The target is the small subunit of an aromatic-ring-hydroxylating dioxygenase from Actinomycetes.

Target sequence: MIDVDTGLRTRLLDFLVEESAALDERRYTDWLGLLTDDFVYEVPVPQSREDPGMAQHADGIYLAHESKSFLTMRFTRVDSDYAWAERPAAFIRHFVSNLRVLDAGARDGRWTVGTNVLVARSRLPEATSLSSAGRHDVIVETPDGLRLQHRTVYLDSELPNDSQTSVIY

Starting minibinder: SQLLKEAKQEVLDYARNGLRQFPDSQNLRDLVPLVERFVADPEDKSLDRFFDYYARAQKYVYEGVAERARNQ

Structure prediction before any mutation:
């Protein structure tokens, strides 16, 4: 963990709180606006950890690897389905905690931030589910404020189902 | 549009990477040519096919990972 001033830490936390609120409130256009144009969302395959020092990211193997362009198309379909569908969408709730600044990058205005996330998902008739993950986020300063440039999600569930792959962590 | 064209290419890149990682997967061998034809046809704007190919690619990568773990 890298020490940063209290003002910066508060800005990073408030950004992630707003980012989570946009997803939970289904404000997808707002959420997409919090991303840089080159944003990438990655969910690597979990690897066996027989030695605590061997926590390696899979060598280019992902359960999900989605750009901002892909995510825009993904949420375009969701909006279309909501426009004519009568059945309710799943309720999603993000609980974000344990913020740590992991790296300040080589240049000012770029930080790698670690958080834990707990996601509650409820959609009748399915039982309410809870899932946890660690996240590494690259957050950058822009003229319009902070933006999310990269999210890597380290799922605590080894073999997520299709419902879990539909969630943005 | 340009967004759909880029997104279709991403599905292809994902599927091709899956096949590179799991070259013996018959399902990925069958899927990649379908996605290649989908990407090569700018008039094919099916969102249903787009999401189906991505979901299938994810499933087949997952299956390859699970098989590799079982063999370790």

Nothing here has been measured; all structures and effects on binding are computed predictions.

## Variant 1: L3F and V61E

With the binder edits L3F and V61E, predicted binding goes down sharply. In the parent, here the starting design, L3 on helix 1 rests against target S69, T72 and M73, while V61 on helix 3 only grazes target I61 and Y62. The variant cannot be placed reliably on the target, so its contacts offer no explanation. Crowding by the ring or a charge near nonpolar side chains could be responsible. The parent is kept.

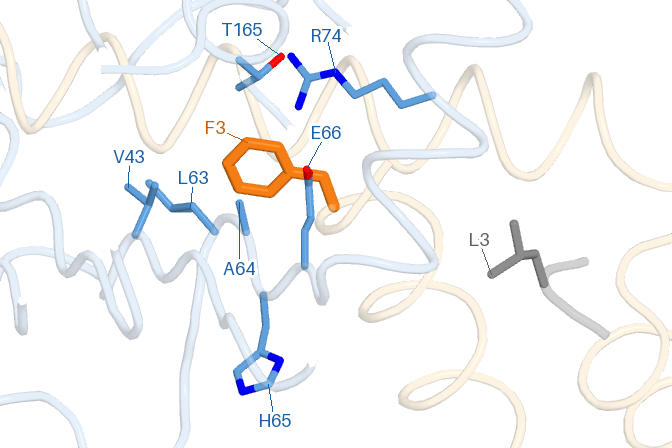
L3F with the variant overlaid on the parent's pose, showing the old side chain in gray, the new one in orange and target residues, including L63, H65, E66 and R74, in blue. Dashes in these pictures mark polar contacts in a single prediction; the description keeps to bonds found in a majority of the models.

## Variant 2: F51M

F51M is predicted to render the binder far more potent than the parent at binding the target. Both side chains reach from helix 3 to target R74 and R77. The new contacts arise on helix 1, where binder A7 meets target M73 and binder E10 meets target F70. Flexible methionine may fit beside the arginines more easily than a rigid ring, letting both helices settle onto the target. This variant becomes the parent.

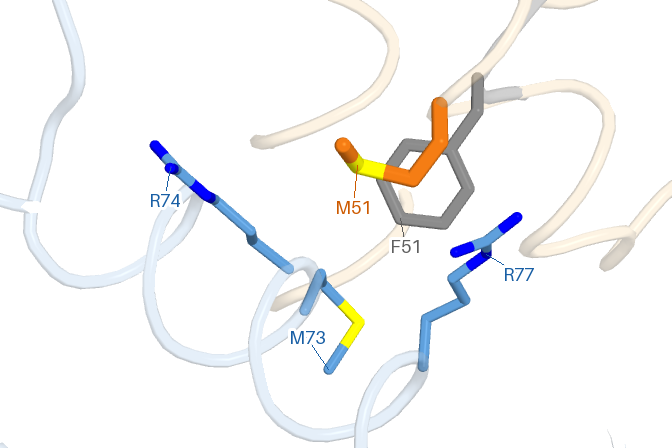
F51M beside target M73, R74 and R77.

## Variant 3: Y62F

Y62F is binding-neutral in the model. Without its hydroxyl, this helix 3 ring still touches target L63 and exchanges target L159 for P160 and T165. The two arrangements seem equivalent, suggesting that the hydroxyl contributes little. The edit is not carried forward.

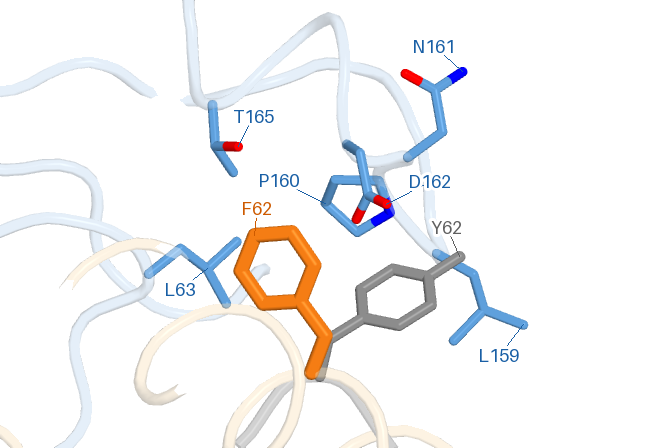
Y62F with target L63, L159, P160 and T165.

## Variant 4: D48N and Y54Q

After D48N and Y54Q, the binder is expected to hold the target more loosely than the parent does. Both edits lie on helix 3. Binder D48 forms a salt bridge with target R77, whereas neutral N48 finds no lasting partner. Binder Y54 hydrogen-bonds to target E66 and the H65 backbone and lies against E66 and F70; glutamine keeps only the F70 contact.

Binder L47 also loses target R77. New contacts from binder Y14 to target L63 and binder V61 to target I61 apparently fail to compensate, though the cost cannot be assigned to either edit. Both are dropped.

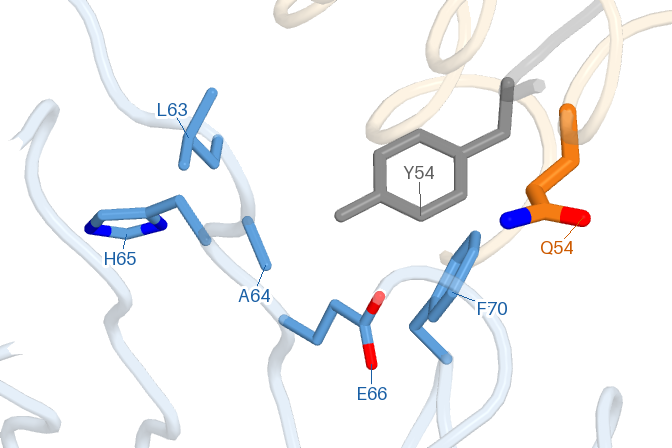
Y54Q beside target H65, E66 and F70.

## Variant 5: L47S and F50D

Carrying L47S and F50D, the binder is predicted to engage the target less readily. On the parent's helix 3, L47 lies against target T76 and R77, and F50 covers target F70 and M73. Serine loses T76 but keeps R77, adding a backbone hydrogen bond to it. Aspartate gives up both nonpolar partners for a salt bridge to R77.

Although binder Y14 gains target L63 and binder M51 gains target F70, the new polar bonds seem a poor trade for hydrophobic coverage. The parent stays.

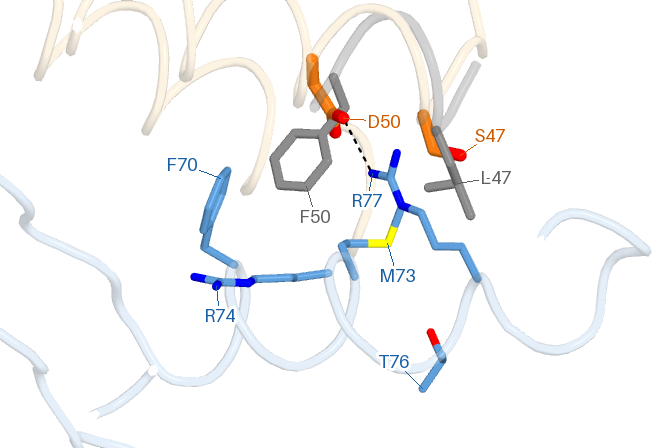
L47S and F50D with target F70, M73, T76 and R77.

## Variant 6: Q21F and V61Y

Modelled binding to the target after Q21F and V61Y is reduced. Binder Q21, on helix 1, touches target I61 and hydrogen-bonds to the D59 backbone. Phenylalanine contacts target G60 and I61 but cannot make that bond. At binder position 61, tyrosine turns a marginal contact with target I61 and Y62 into a fuller one. Two added rings may be too bulky for this target loop, but the contacts do not settle the cause. Neither edit is kept.

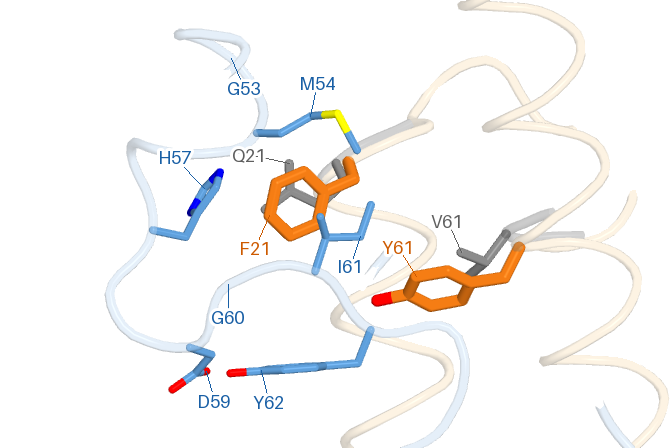
Q21F and V61Y with target D59, G60, I61 and Y62.

## Variant 7: L47E

With L47E, computed binding goes down. Glutamate keeps leucine's contact with target R77, exchanges T76 for M73 and hydrogen-bonds to the target V78 backbone. Binder Y14 also gains target L63. The cost of partly burying a charge, along with the lost T76 contact, may outweigh these additions. L47 is retained.

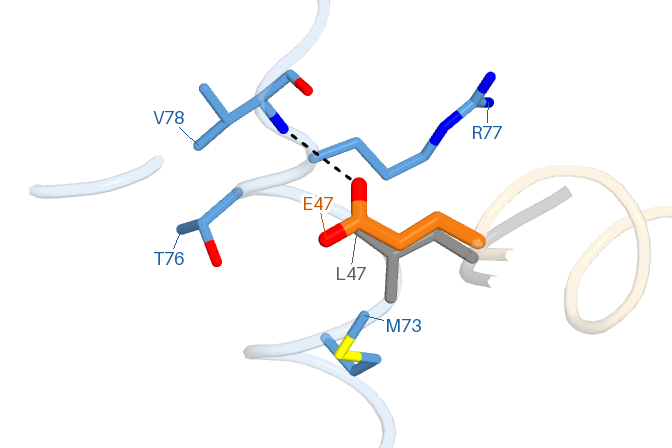
L47E beside target M73, T76, R77 and V78.

## Variant 8: F22Y and V65L

F22Y and V65L are predicted to leave the binder about as potent as the parent at binding the target. In a binder loop, Y22 meets target I61 just as phenylalanine does. On helix 3, the longer L65 keeps target V45 and also reaches P46 and L159. The added packing brings no evident benefit, although opposing effects of the two edits cannot be excluded. The parent is unchanged.

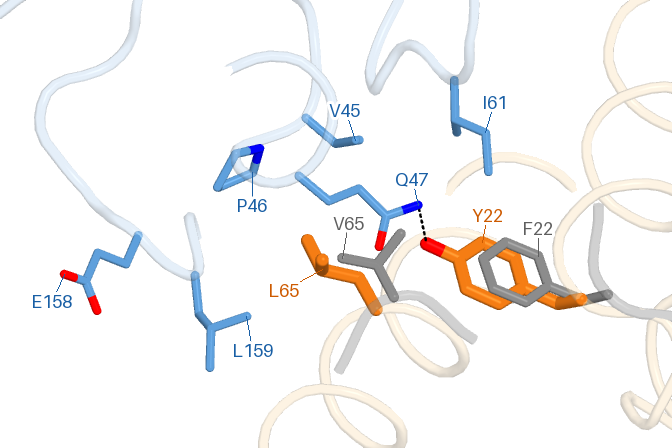
V65L and F22Y with target V45, P46, I61 and L159.

## Variant 9: L47M

L47M is a predicted loss for binding. Methionine lies against target M73, leaving leucine's partners T76 and R77. Hydrophobicity alone therefore seems insufficient here. Serine, glutamate and methionine all lose T76, which suggests that leucine's branched shape suits this part of the target helix. The edit is dropped.

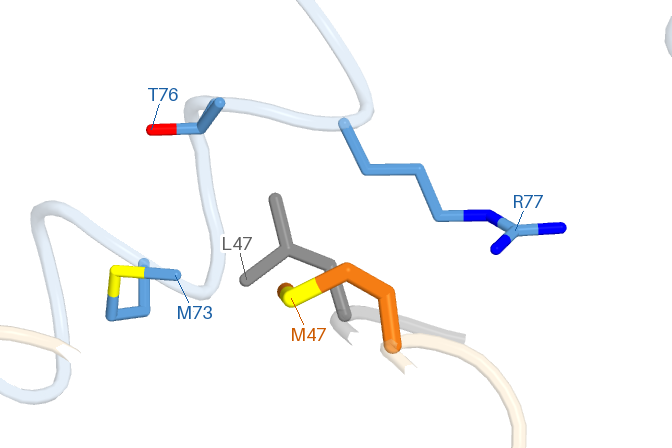
L47M beside target M73, T76 and R77.

## Variant 10: E10N

After E10N, the binder is expected to hold the target more tightly than the parent does. On helix 1, E10 touches target F70 and hydrogen-bonds to the side chain and backbone of S67. Asparagine preserves these contacts and adds a bond to the target H65 backbone. Its amide can both donate and accept hydrogen bonds, which probably suits the exposed backbone of this strand.

Binder Y14 gains contacts with target L63, A64 and H65, while binder E6 loses its bond to target S69. This variant, carrying F51M and E10N, becomes the parent.

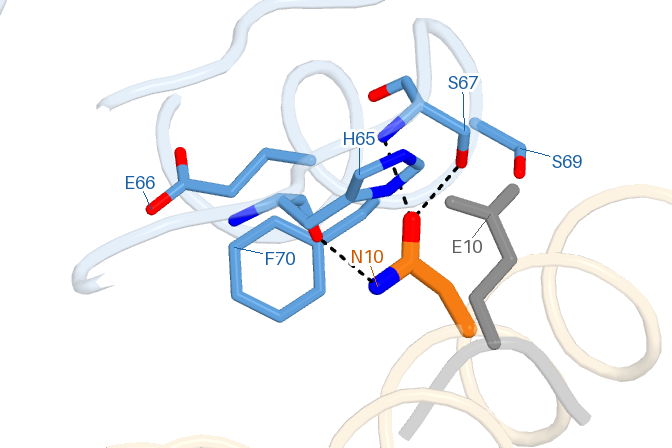
E10N with target H65, E66, S67, S69 and F70.

## Variant 11: A7T and V61L

Carrying A7T and V61L, the binder is predicted to engage the target far less readily. Binder A7 sits against target S69 and M73, with a backbone hydrogen bond to S69. Threonine lacks that bond but adds target F70, while binder L61 makes fuller contact than valine, reaching target I61 and L63.

Meanwhile, binder N10 loses all its hydrogen bonds to target H65 and S67. A branched residue one helical turn away may push N10 off the strand, though V61L could also contribute. The parent is kept.

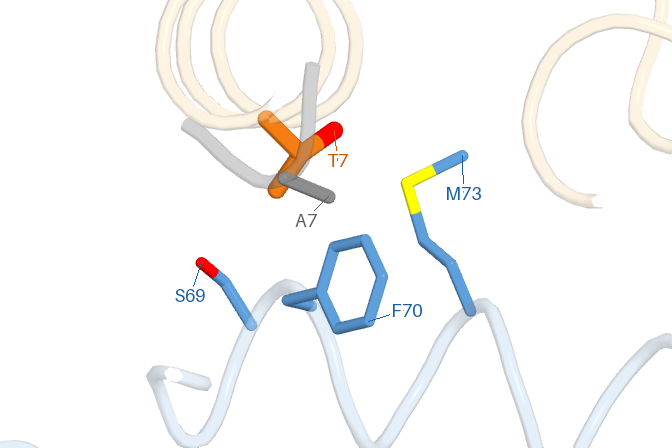
A7T beside target S69, F70 and M73.

## Variant 12: L4M and A7I

Modelled binding to the target after L4M and A7I is greatly reduced. In the parent, binder L4 and A7 both meet target M73, and A7 also meets S69. No dependable bound arrangement emerges for the variant, so its contacts are unknown. Together with variant 11, the result suggests little room at binder position 7, although neither variant isolates that site. Both edits are dropped.

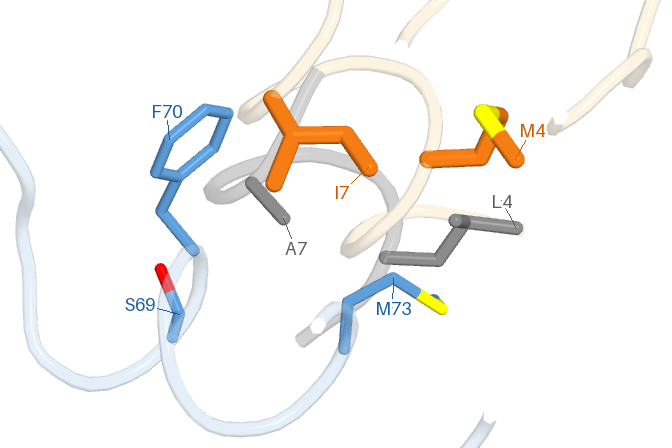
A7I and L4M with target S69, F70 and M73.

## Variant 13: Q21N

With Q21N, predicted binding stays about level. The shorter amide still touches target I61 but no longer bonds to the D59 backbone. That bond appears dispensable, so its loss alone is unlikely to explain variant 6. The parent keeps Q21.

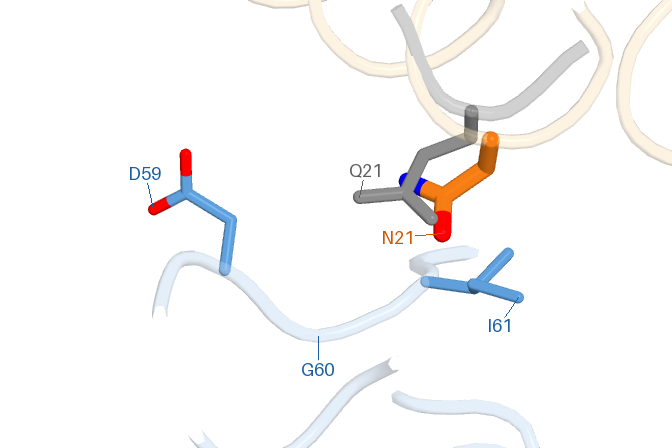
Q21N beside target D59, G60 and I61.

## Variant 14: Y54E and Y62I

Y54E and Y62I are predicted to render the binder far less potent than the parent at binding the target. Binder E54 still touches target F70, but loses tyrosine's hydrogen bonds to H65 and E66 and puts a negative charge near that same target glutamate. Binder I62 keeps target P160 and loses L159.

Contacts from binder Y14 to target H65 and binder M51 to target R74 also disappear. Repulsion and lost bonds at position 54 are a plausible cause, consistent with variant 4, but Y62I may share the cost. Neither edit is kept.

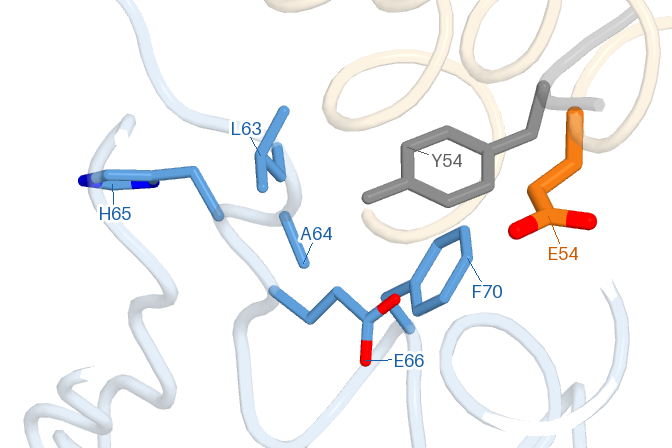
Y54E with target H65, E66 and F70.

## Variant 15: F50L and Y62R

F50L with Y62R is a predicted gain for binding. Leucine preserves phenylalanine's nonpolar contacts with target F70 and M73. Arginine leaves tyrosine's partners, target L159 and P160, to lie against L63 and form a salt bridge with D162.

On helix 1, binder E6 regains its bond to target S69, binder A7 meets target F70, and binder N10 meets target E66. The charge pair, a closer fit around the smaller leucine, or both may account for the gain. Both edits are carried forward.

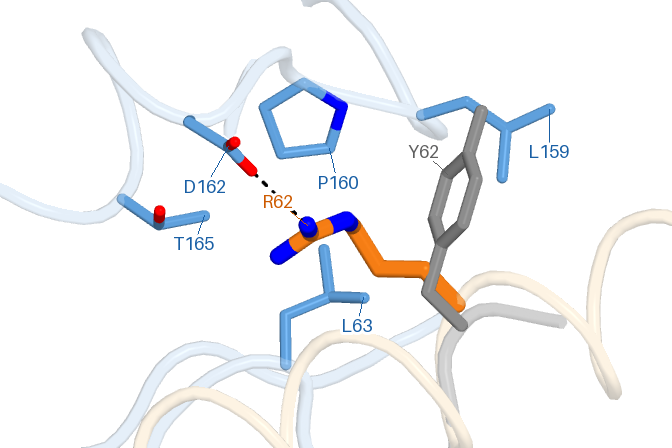
Y62R with target L63, L159, P160 and D162.

## Final design

The best design in the series is variant 15, which carries E10N, F50L, M51 in place of F51, and Y62R. Its predicted binding is far better than that of the starting design, and its interface is modelled with confidence.

Final sequence: SQLLKEAKQNVLDYARNGLRQFPDSQNLRDLVPLVERFVADPEDKSLDRLMDYYARAQKYVREGVAERARNQ

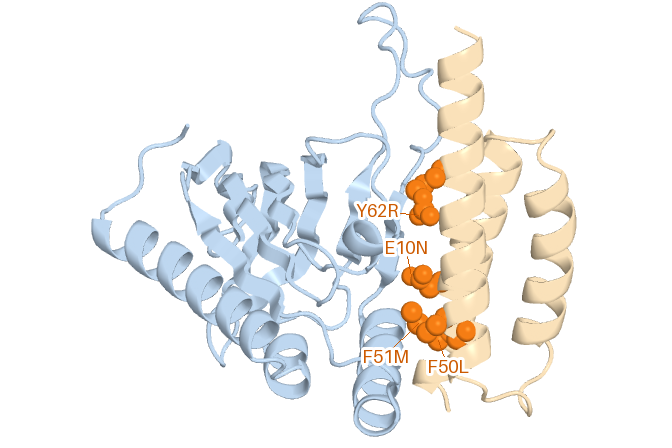
The whole final complex, with the target in pale blue, the binder in pale orange and side chains that differ from the start as orange spheres.

## What the predictions favor

The predictions favor a close hydrophobic fit around target F70 and M73, supplied by binder L3, L4, A7, V11, L47, L50 and M51. Single edits support methionine over phenylalanine at binder position 51, and leucine over methionine or glutamate at 47. Paired edits suggest keeping position 7 small and position 50 nonpolar.

Along the target strand from L63 to S67, they favor side chains that hydrogen-bond to backbone: binder N10, Y14, Y54 and Q58, of which only N10 is tested alone. Complementary charges complete the interface, with binder D48 facing target R77 and binder R62 facing target D162, though neither pair's contribution is isolated.

Changes to avoid, on the evidence of paired edits, include branched bulk at binder position 7, a charge at 50 and loss of the tyrosine at 54, especially to an acid beside target E66. Every replacement of binder V61 also accompanies weaker predicted binding, always alongside another edit. The conservative changes tried at binder positions 21, 22 and 65 appear tolerated but bring no predicted gain.